# Working out a minibinder for the basic face of a viral HNH nuclease domain

The residue to notice first is a glutamate. It sits in a helix of the target where most of the charged neighbors are lysine or arginine, so it is a rare spot where a binder can usefully place a positive charge. The target is an HNH nuclease domain-containing protein from a viral metagenome, and the binder is a 74-residue, three-helix minibinder.

Target sequence: MCIHLYNMNKKIYLDKEKIQRKSVKHWDYKDFLLDKNNHIRIINQLFLGQPFNGDNTTKQELRNKINSYKQQDIKKGKNLNGLISYDELLEKIVISKLKCYYCRKNMLLLYENNREGEQWTLDRVDNNCGHNKENVVIACLKCNLERRCINNDKFLFTKQMRLIKKN

Starting binder: SFEIEMAIRLIKYLIEKLANAKTPEEKQEIKRQLQIALIELRELMEQAGMTKEAKEILFEFMLEIADVDDDIDY

Predicted structure:
């Protein structure tokens, strides 16, 4: 029931947003936005509400990714009441400083390849819950997949022990 | 190396088997087998001095697993 009602409401709002965004050409400033050296500045400016060239494109990409997580939660029958909001996501990314929760390597805020291994992701800690604010950490795609595919009970500890052993 | 090639073929077979699995119980068992196979491939390649190559091939396999398993999201 909630899935059906949400989909109808989303469709209505999306049609209005699509018209406005098409006239703005959301891929302007692509070189600036894809330069990883700008990503900390970009997320800080978004969080502080400071306008910049490419801010609408960046907002839309973040909202699209949240919507993708929402659709995943709907498909899996998760409760949507706690789904992370755009503002909550911004706060988490700012606090993370775009460093992966597990490997501590720098993540990309924006990327061209949807399979980019260094992209940020919302990794659900408890698989029984959806992408709720309290249930996610910001992790790179490589660590997210490794944790889920290898299913290591002590994944965080194992990752940090490998760093110590190599050094 | 023959052992590395066989480990790769096993993972590819298990991914295809996962894509065709019909029940949650079957999927869970195949994912357990994939976990073991991925770890084994990593260890074989690391012993052969191919640590960088292992990271890349495991990432590609994990993407393929995510493509066929609805429980893995990103």
């Amino acid at each position: 029931m909630c899935i059906h009602l949400y989909n109808m409401n989303k469709k209505i709002y999306l049609d209005k947003e699509k018209i406005q965004r098409k006239s703005v050409k959301h891929w302007d400033y692509k070189d600036f936005l894809l330069d990883k050296n700008n990503h900390i500045r970009i997320i800080n400016q978004l969080f502080l509400g400071q306008p910049f060239n490419g801010d609408n494109t960046t907002k839309q990409e973040l909202r699209n990714k949240i919507n993708s997580y929402k659709q995943q939660d709907i498909k899996k029958g998760k409760n949507l009441n706690g789904l992370i909001s755009y503002d909550e996501l911004l706060e988490k990314i700012v606090i993370s400083k775009l460093k992966c929760y597990y490997c501590r390597k720098n993540m990309l805020l924006l990327y061209e390849n949807n399979r980019e291994g260094e992209q940020w992701t919302l990794d659900r800690v408890d698989n029984n819950c959806g992408h709720n604010k309290e249930n996610v950490v910001i992790a790179c795609l490589k660590c997210n997949l490794e944790r889920r595919c290898i299913n290591n009970d002590k994944f965080l500890f194992t990752k940090q022990m490998r760093l110590i052993k190599k050094n | 190396s023959f052992e590395i090639e066989m480990a790769i073929r096993l993972i590819k077979y298990l991914i295809e088997k996962l894509a065709n699995a019909k029940t949650p119980e079957e999927k869970q068992e195949i994912k357990r087998q994939l976990q073991i196979a991925l770890i084994e491939l990593r260890e074989l390649m690391e012993q052969a001095g191919m640590t960088k190559e292992a990271k890349e091939i495991l990432f590609e396999f994990m993407l393929e697993i995510a493509d066929v398993d609805d429980d893995i999201d990103y």

Nothing here was measured in a lab: the structures and the binding outcomes are all computed predictions.

That glutamate is the target's E146, and the binder's R42 forms a salt bridge with it. Around it the target shows K16, K76, R115, R124, K142, R148 and R162, plus a greasy strip of L141, L145, C149 and I150. The starting binder covers the strip with Q35 and I39 from helix 2 and F59, M62, L63 and I65 from helix 3. Its acidic tail, D70 to D73, lies near the lysines, and Y74 ends the chain against L141. Each step below is compared with the running best.

## Step 1: D70V, D71F, Y74F

Now, when it comes to D70V, D71F and Y74F together, predicted binding to the target gets far worse, so the start remains the running best. In the start, the backbones of D70 and D71 hydrogen-bond to the target's K76, and Y74 packs against L141. The model finds no reliable pose for the triple variant, so its new contacts are unknown. Removing two negative charges at once beside lysines may contribute, but the three mutations can't be separated.

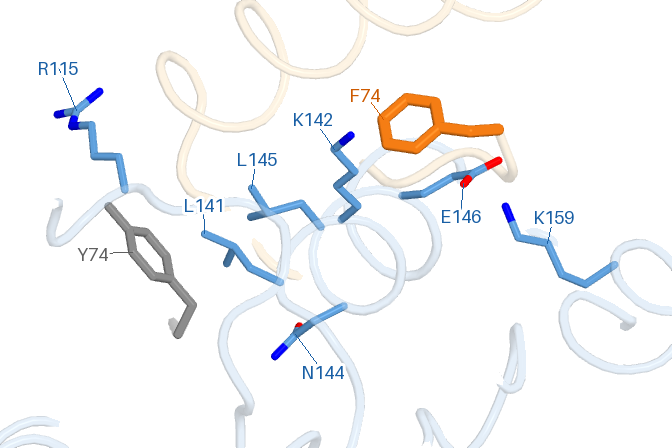
Y74F in close-up, old side chain gray, new one orange and target residues blue, including L141, K142 and L145, with the variant laid onto the earlier design's pose. Only one of the repeated predictions is pictured each time, with dashes for its possible hydrogen bonds; some don't hold up in repeat predictions, and the text doesn't count them.

## Step 2: D70N

The D70N variant's predicted affinity for the target is maintained, at about the same level, and the mutation is not carried forward. D70 sits in the C-terminal loop, where its backbone hydrogen-bonds to K76. N70 keeps that bond, and also packs against K75 and hydrogen-bonds with it. Asparagine is close to aspartate in size and still polar, which probably explains why so little changes.

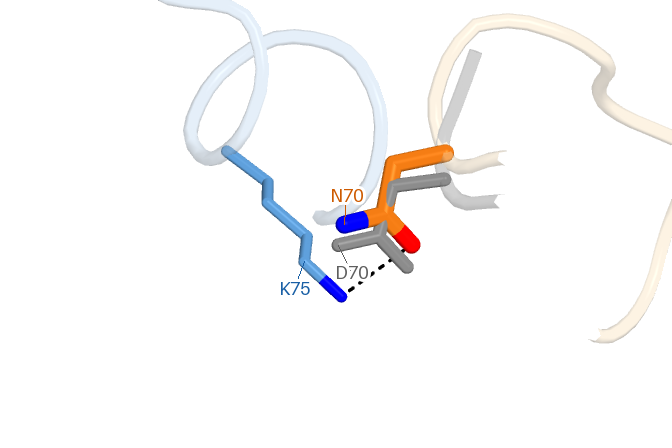
D70N in close-up, with the target's K75.

## Step 3: T51E, I57V, F59L, D70P

As for T51E, I57V, F59L and D70P, the binder is predicted to end up binding far worse, and the running best stays put. T51 and I57, both in helix 3, have no steady target contact beforehand. F59 does: it packs on G117, L141, K142 and L145. No dependable pose comes out for the variant. Leucine lacks the aromatic ring that covers this patch, which could be part of the cost, but any of the four may be responsible.

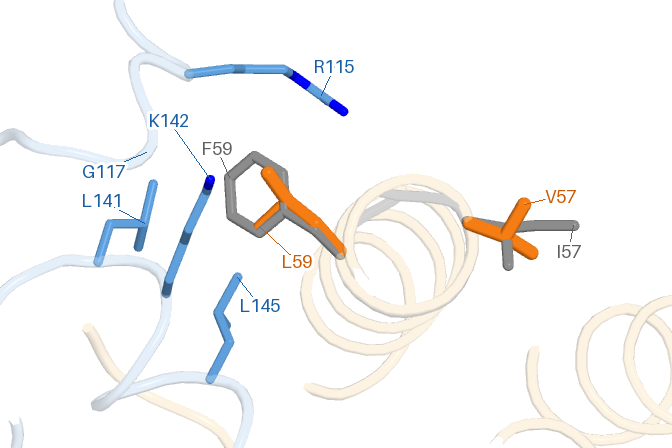
F59L and I57V in close-up, laid onto the earlier design's pose, with the target's R115, G117, L141, K142 and L145.

## Step 4: I39V

With I39V, the binder likely ranks alongside the running best, which is kept. I39 is in helix 2 and packs on the target's I150. Valine is slightly shorter, and in the new pose it only grazes that isoleucine. The binder as a whole also shifts a little. The predicted binding apparently doesn't depend much on this one contact being full.

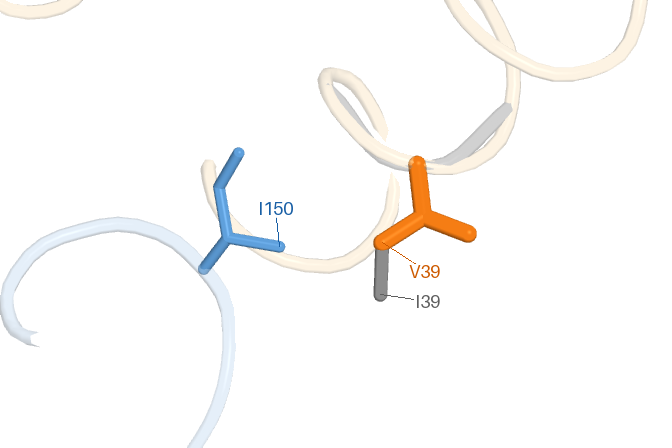
I39V in close-up, with the old binder laid onto the new pose and the target's I150 shown.

## Step 5: Q35W

The Q35W variant, set against the running best, is predicted to be a weaker binder of the target, so glutamine stays. Q35 lies one helical turn before I39 and also packs on I150. With tryptophan there, the model can't place the complex with any certainty. The mutation gives up glutamine's polar amide for a large aromatic side chain, and losing that amide is one possible reason.

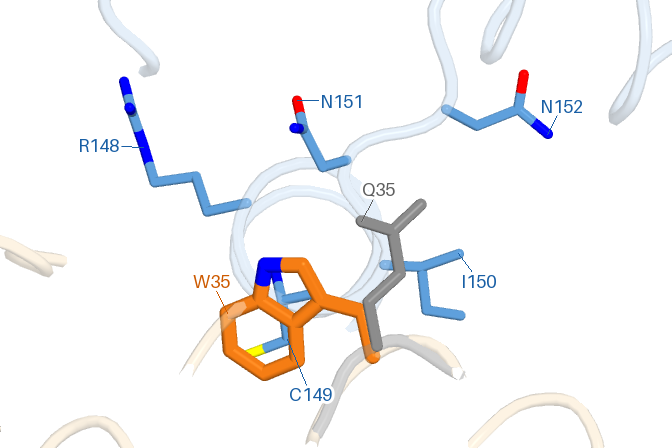
Q35W in close-up, laid onto the earlier design's pose, with the target's R148, C149, I150, N151 and N152.

## Step 6: A48E, K55E, M62R

A48E, K55E and M62R together make predicted binding no different, and none of them is carried forward. A48 touches nothing on the target before or after. K55 has no steady contact, and E55 comes only marginally near K105. M62 packs on L145, E146 and C149, and R62 covers the same three residues. Arginine is long enough to do that, and its positive charge should be at ease beside E146. Elsewhere, Y74 gains a contact with L145 while I39 loses I150.

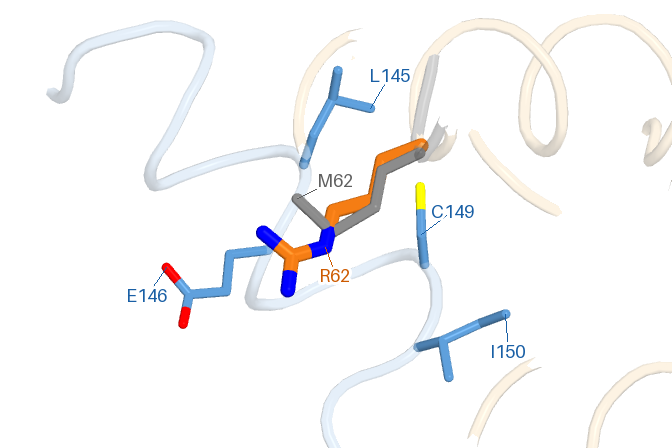
M62R in close-up, with the old binder laid onto the new pose and the target's L145, E146, C149 and I150.

## Step 7: Q35I

Now, when it comes to Q35I, binding to the target is predicted to get worse, and the running best is unchanged. This is the position from step 5, next to I150, and again no trustworthy pose emerges. Isoleucine is far smaller than tryptophan, so bulk alone doesn't explain both results. What the two share is the loss of the amide, which hints that this spot favors glutamine's polarity.

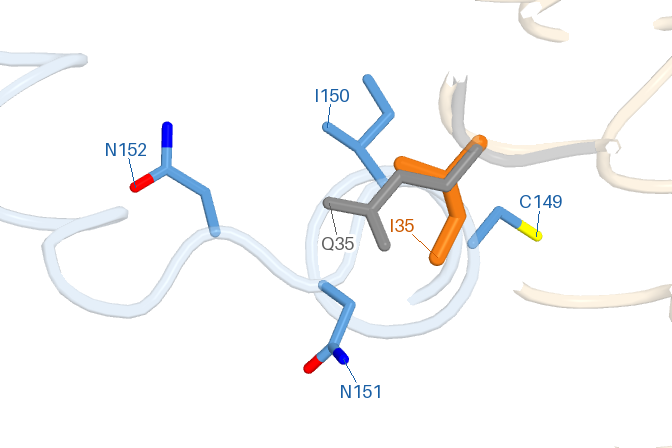
Q35I in close-up, laid onto the earlier design's pose, with the target's C149, I150, N151 and N152.

## Step 8: K12I

The K12I variant's predicted affinity for the target increases, and it becomes the running best. K12 is in the binder's helix 1 and has no steady contact; I12 just reaches the target's N9. That is too little contact to account for the gain. A likelier contributor is charge: the target's first helix carries K11 and K16, so a lysine facing it may be unwelcome.

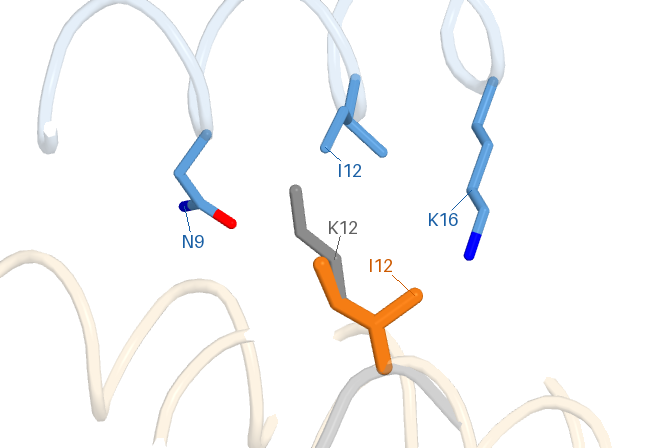
K12I in close-up, with the old binder laid onto the new pose and the target's N9, I12 and K16.

## Step 9: E53D, I65K, D73E

As for E53D, I65K and D73E, the binder is predicted to end up binding far worse, so the K12I design stands. E53 has no steady contact. I65 packs on C149, while D73 packs on Q72 and forms salt bridges with K76 and R124. The variant gives no pose worth reading in detail. I65K puts a positive charge on an already basic surface, a plausible problem, though the trio can't be untangled.

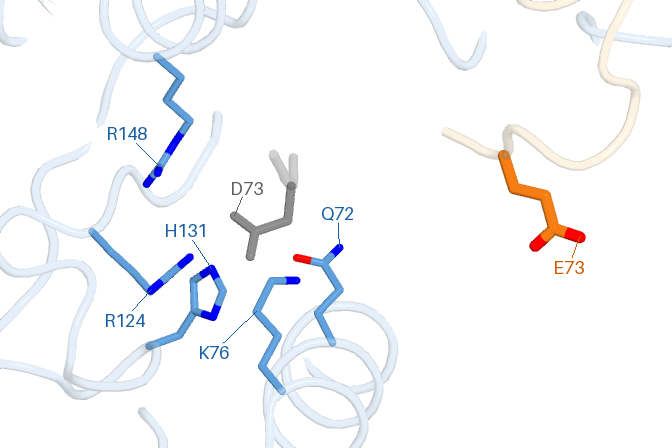
D73E in close-up, laid onto the earlier design's pose, with the target's Q72, K76, R124, H131 and R148.

## Step 10: R9E, K55D, M62T, E64N

With R9E, K55D, M62T and E64N, the binder likely ranks above the running best, and all four are carried forward. R9 has no contact before or after. K55 sits uncomfortably close to the target's K166, and D55 instead lies at the edge of K105. T62 keeps L145 and C149 but drops E146. E64 packs on Y13, while N64 only skims L14. R42 gains its salt bridge with E146, and the backbone bond to K76 passes from D70 to D71. Turning two positive residues negative probably suits this basic target, but no single mutation can claim the gain.

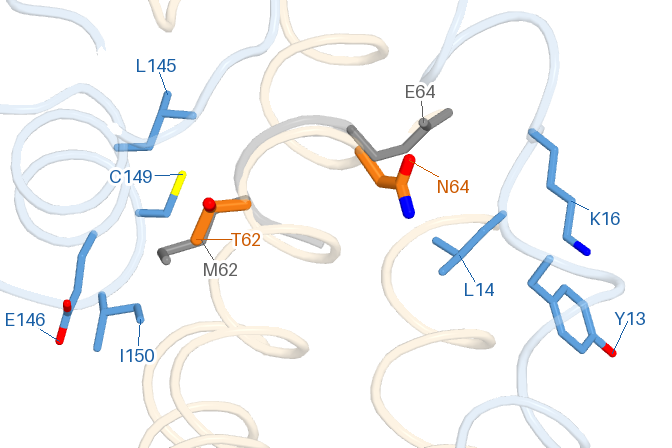
M62T and E64N in close-up, with the target's Y13, L14, K16, L145, E146, C149 and I150.

## Step 11: M6R

The M6R variant, set against the running best, is predicted to be a stronger binder of the target, and it takes over. Position 6, in helix 1, touches no target residue either way. As the pose shifts, D73 gains a salt bridge with R148 and E46 loses one with R162. That is roughly an even trade, so the contacts don't explain the improvement.

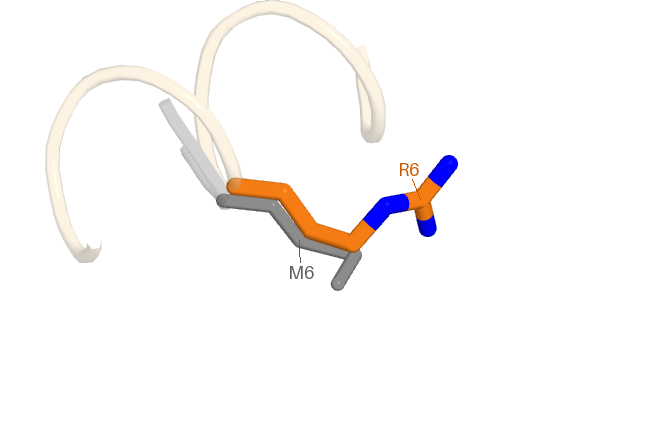
M6R in close-up, with no target residue close enough to be drawn.

## Step 12: I12L

I12L makes predicted binding no different, and the running best keeps its isoleucine. The binder's I12 only grazes the target's N9, whereas L12 packs on the target's own I12. Both side chains are uncharged, greasy and similar in size, so a near tie is reasonable.

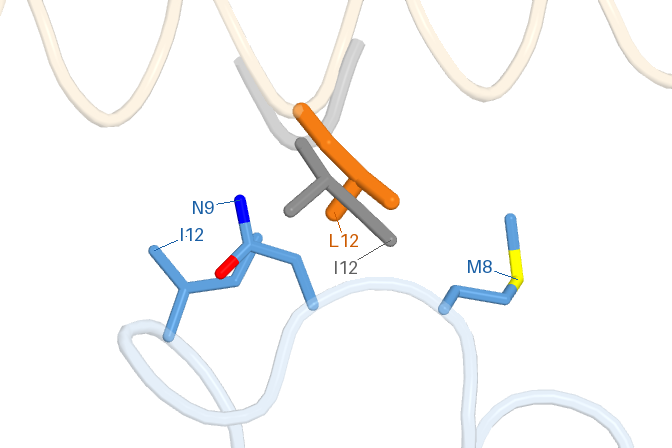
I12L in close-up, with the target's M8, N9 and I12.

## Step 13: E5H, E9W, F59Y, T62I

Now, when it comes to E5H, E9W, F59Y and T62I, binding is predicted to get far worse, and none is kept. E5 packs on the target's L5, a contact H5 loses. W9 merely brushes N7. Y59 hydrogen-bonds through its side chain to the backbone of R115 and keeps G117 and K142, but leaves L141 and L145. I62 adds E146 to T62's contacts with L145 and C149. Q35 and E46 gain polar contacts, while L63 loses L145 and D73 loses a backbone bond to R148. Tyrosine's added hydroxyl may suit the leucines poorly, but the blame can't be assigned.

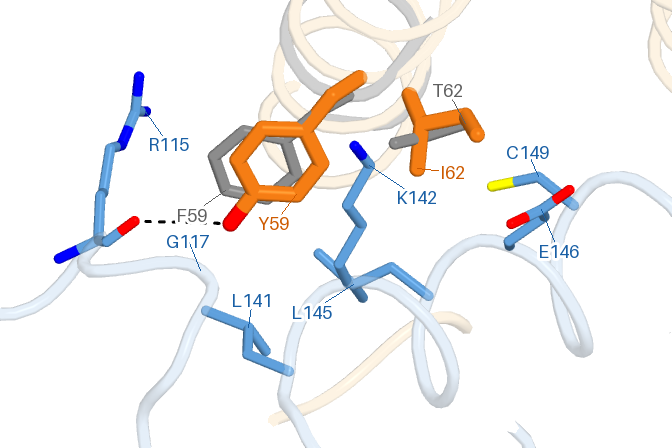
F59Y and T62I in close-up, with the target's R115, G117, L141, K142, L145, E146 and C149.

## Step 14: I12L, V68A, D70P

The I12L, V68A, D70P variant's predicted affinity for the target increases, and it becomes the running best. L12 now skims K11 instead of N9, A68 touches nothing, as V68 did, and P70 sits at the edge of K75 rather than K76. D73 even loses its packing on K76 and its salt bridge with R148. The contacts don't explain the gain. I12L alone is neutral in step 12, so V68A, D70P or the combination probably matters.

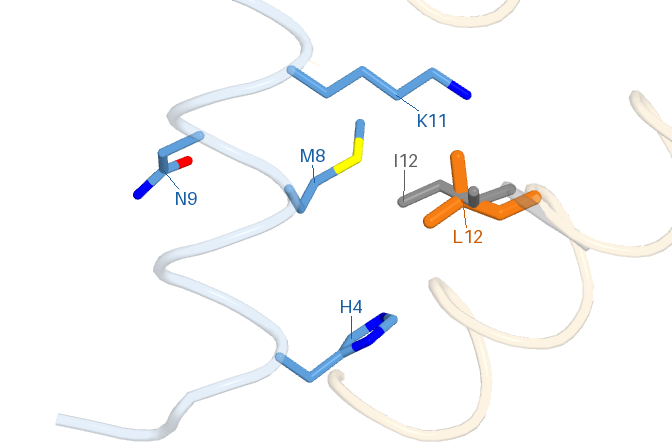
I12L in close-up, with the target's H4, M8, N9 and K11.

## Step 15: D55F

As for D55F, the binder is predicted to end up binding far worse, and aspartate stays. D55 has no steady contact, while F55 packs on K142, so the mutation adds a contact and still loses. Y74 also drops its backbone hydrogen bond to Y69. Giving up a negative charge in a neighborhood of lysines and arginines is a likely part of the cost.

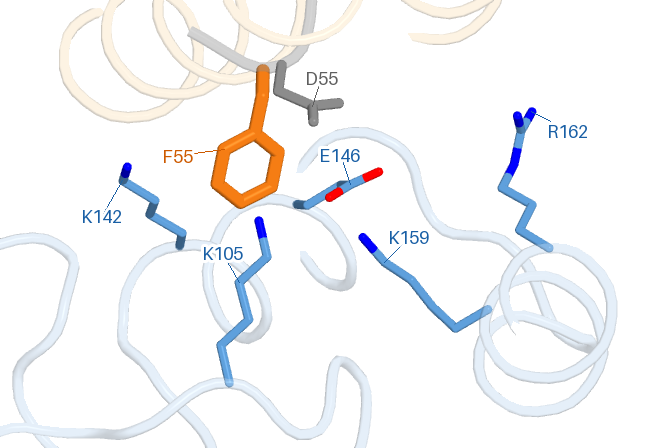
D55F in close-up, with the target's K105, K142, E146, K159 and R162.

## The final design

The step 14 design is the overall best, predicted to bind far better than the start.

Final binder: SFEIERAIELILYLIEKLANAKTPEEKQEIKRQLQIALIELRELMEQAGMTKEADEILFEFTLNIADADPDIDY

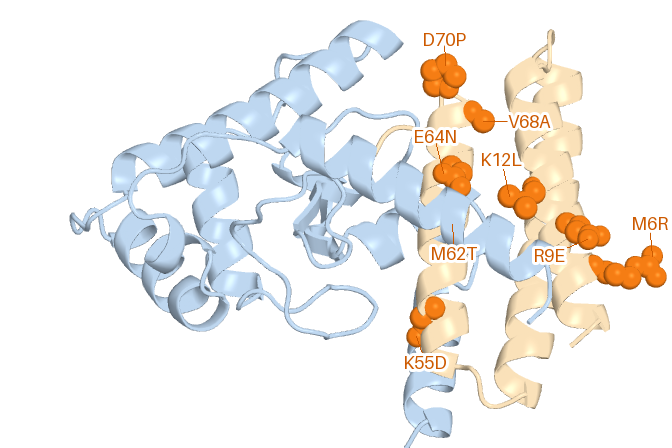
The whole final complex, target pale blue and binder pale orange, with side chains that differ from the start as orange spheres.

## What this target wants from a binder

The predictions favor a greasy center ringed by acids. In the final model, F59 covers G117, L141, K142 and L145, with L63, I65 and T62 beside it. Phenylalanine looks best at 59, though its replacements were only tried in groups. Position 62 is more forgiving: arginine appears in a neutral group and threonine in a winning one.

Around that center, E46, E56, E60, D67 and D73 form salt bridges with R162, K142, K16, R115 and the K76/R124 pair, while R42 answers E146. Most of these were never mutated, so their importance is inferred from the model. Position 55 has firmer support: aspartate clearly beats phenylalanine there, even without a steady contact.

Keep glutamine at 35, where both tryptophan and isoleucine are predicted to be worse. In the final model its side chain hydrogen-bonds to the backbone of N151 as it packs on I150. At 39, valine does about as well as isoleucine. At 12, choose isoleucine or leucine over lysine. At 70, asparagine matches aspartate, while proline appears in both a losing and a winning group, so its own effect is open. M6R helps for reasons the contacts don't show.

Above all, be wary of adding positive charge away from E146, and don't assume that one more contact means a better binder.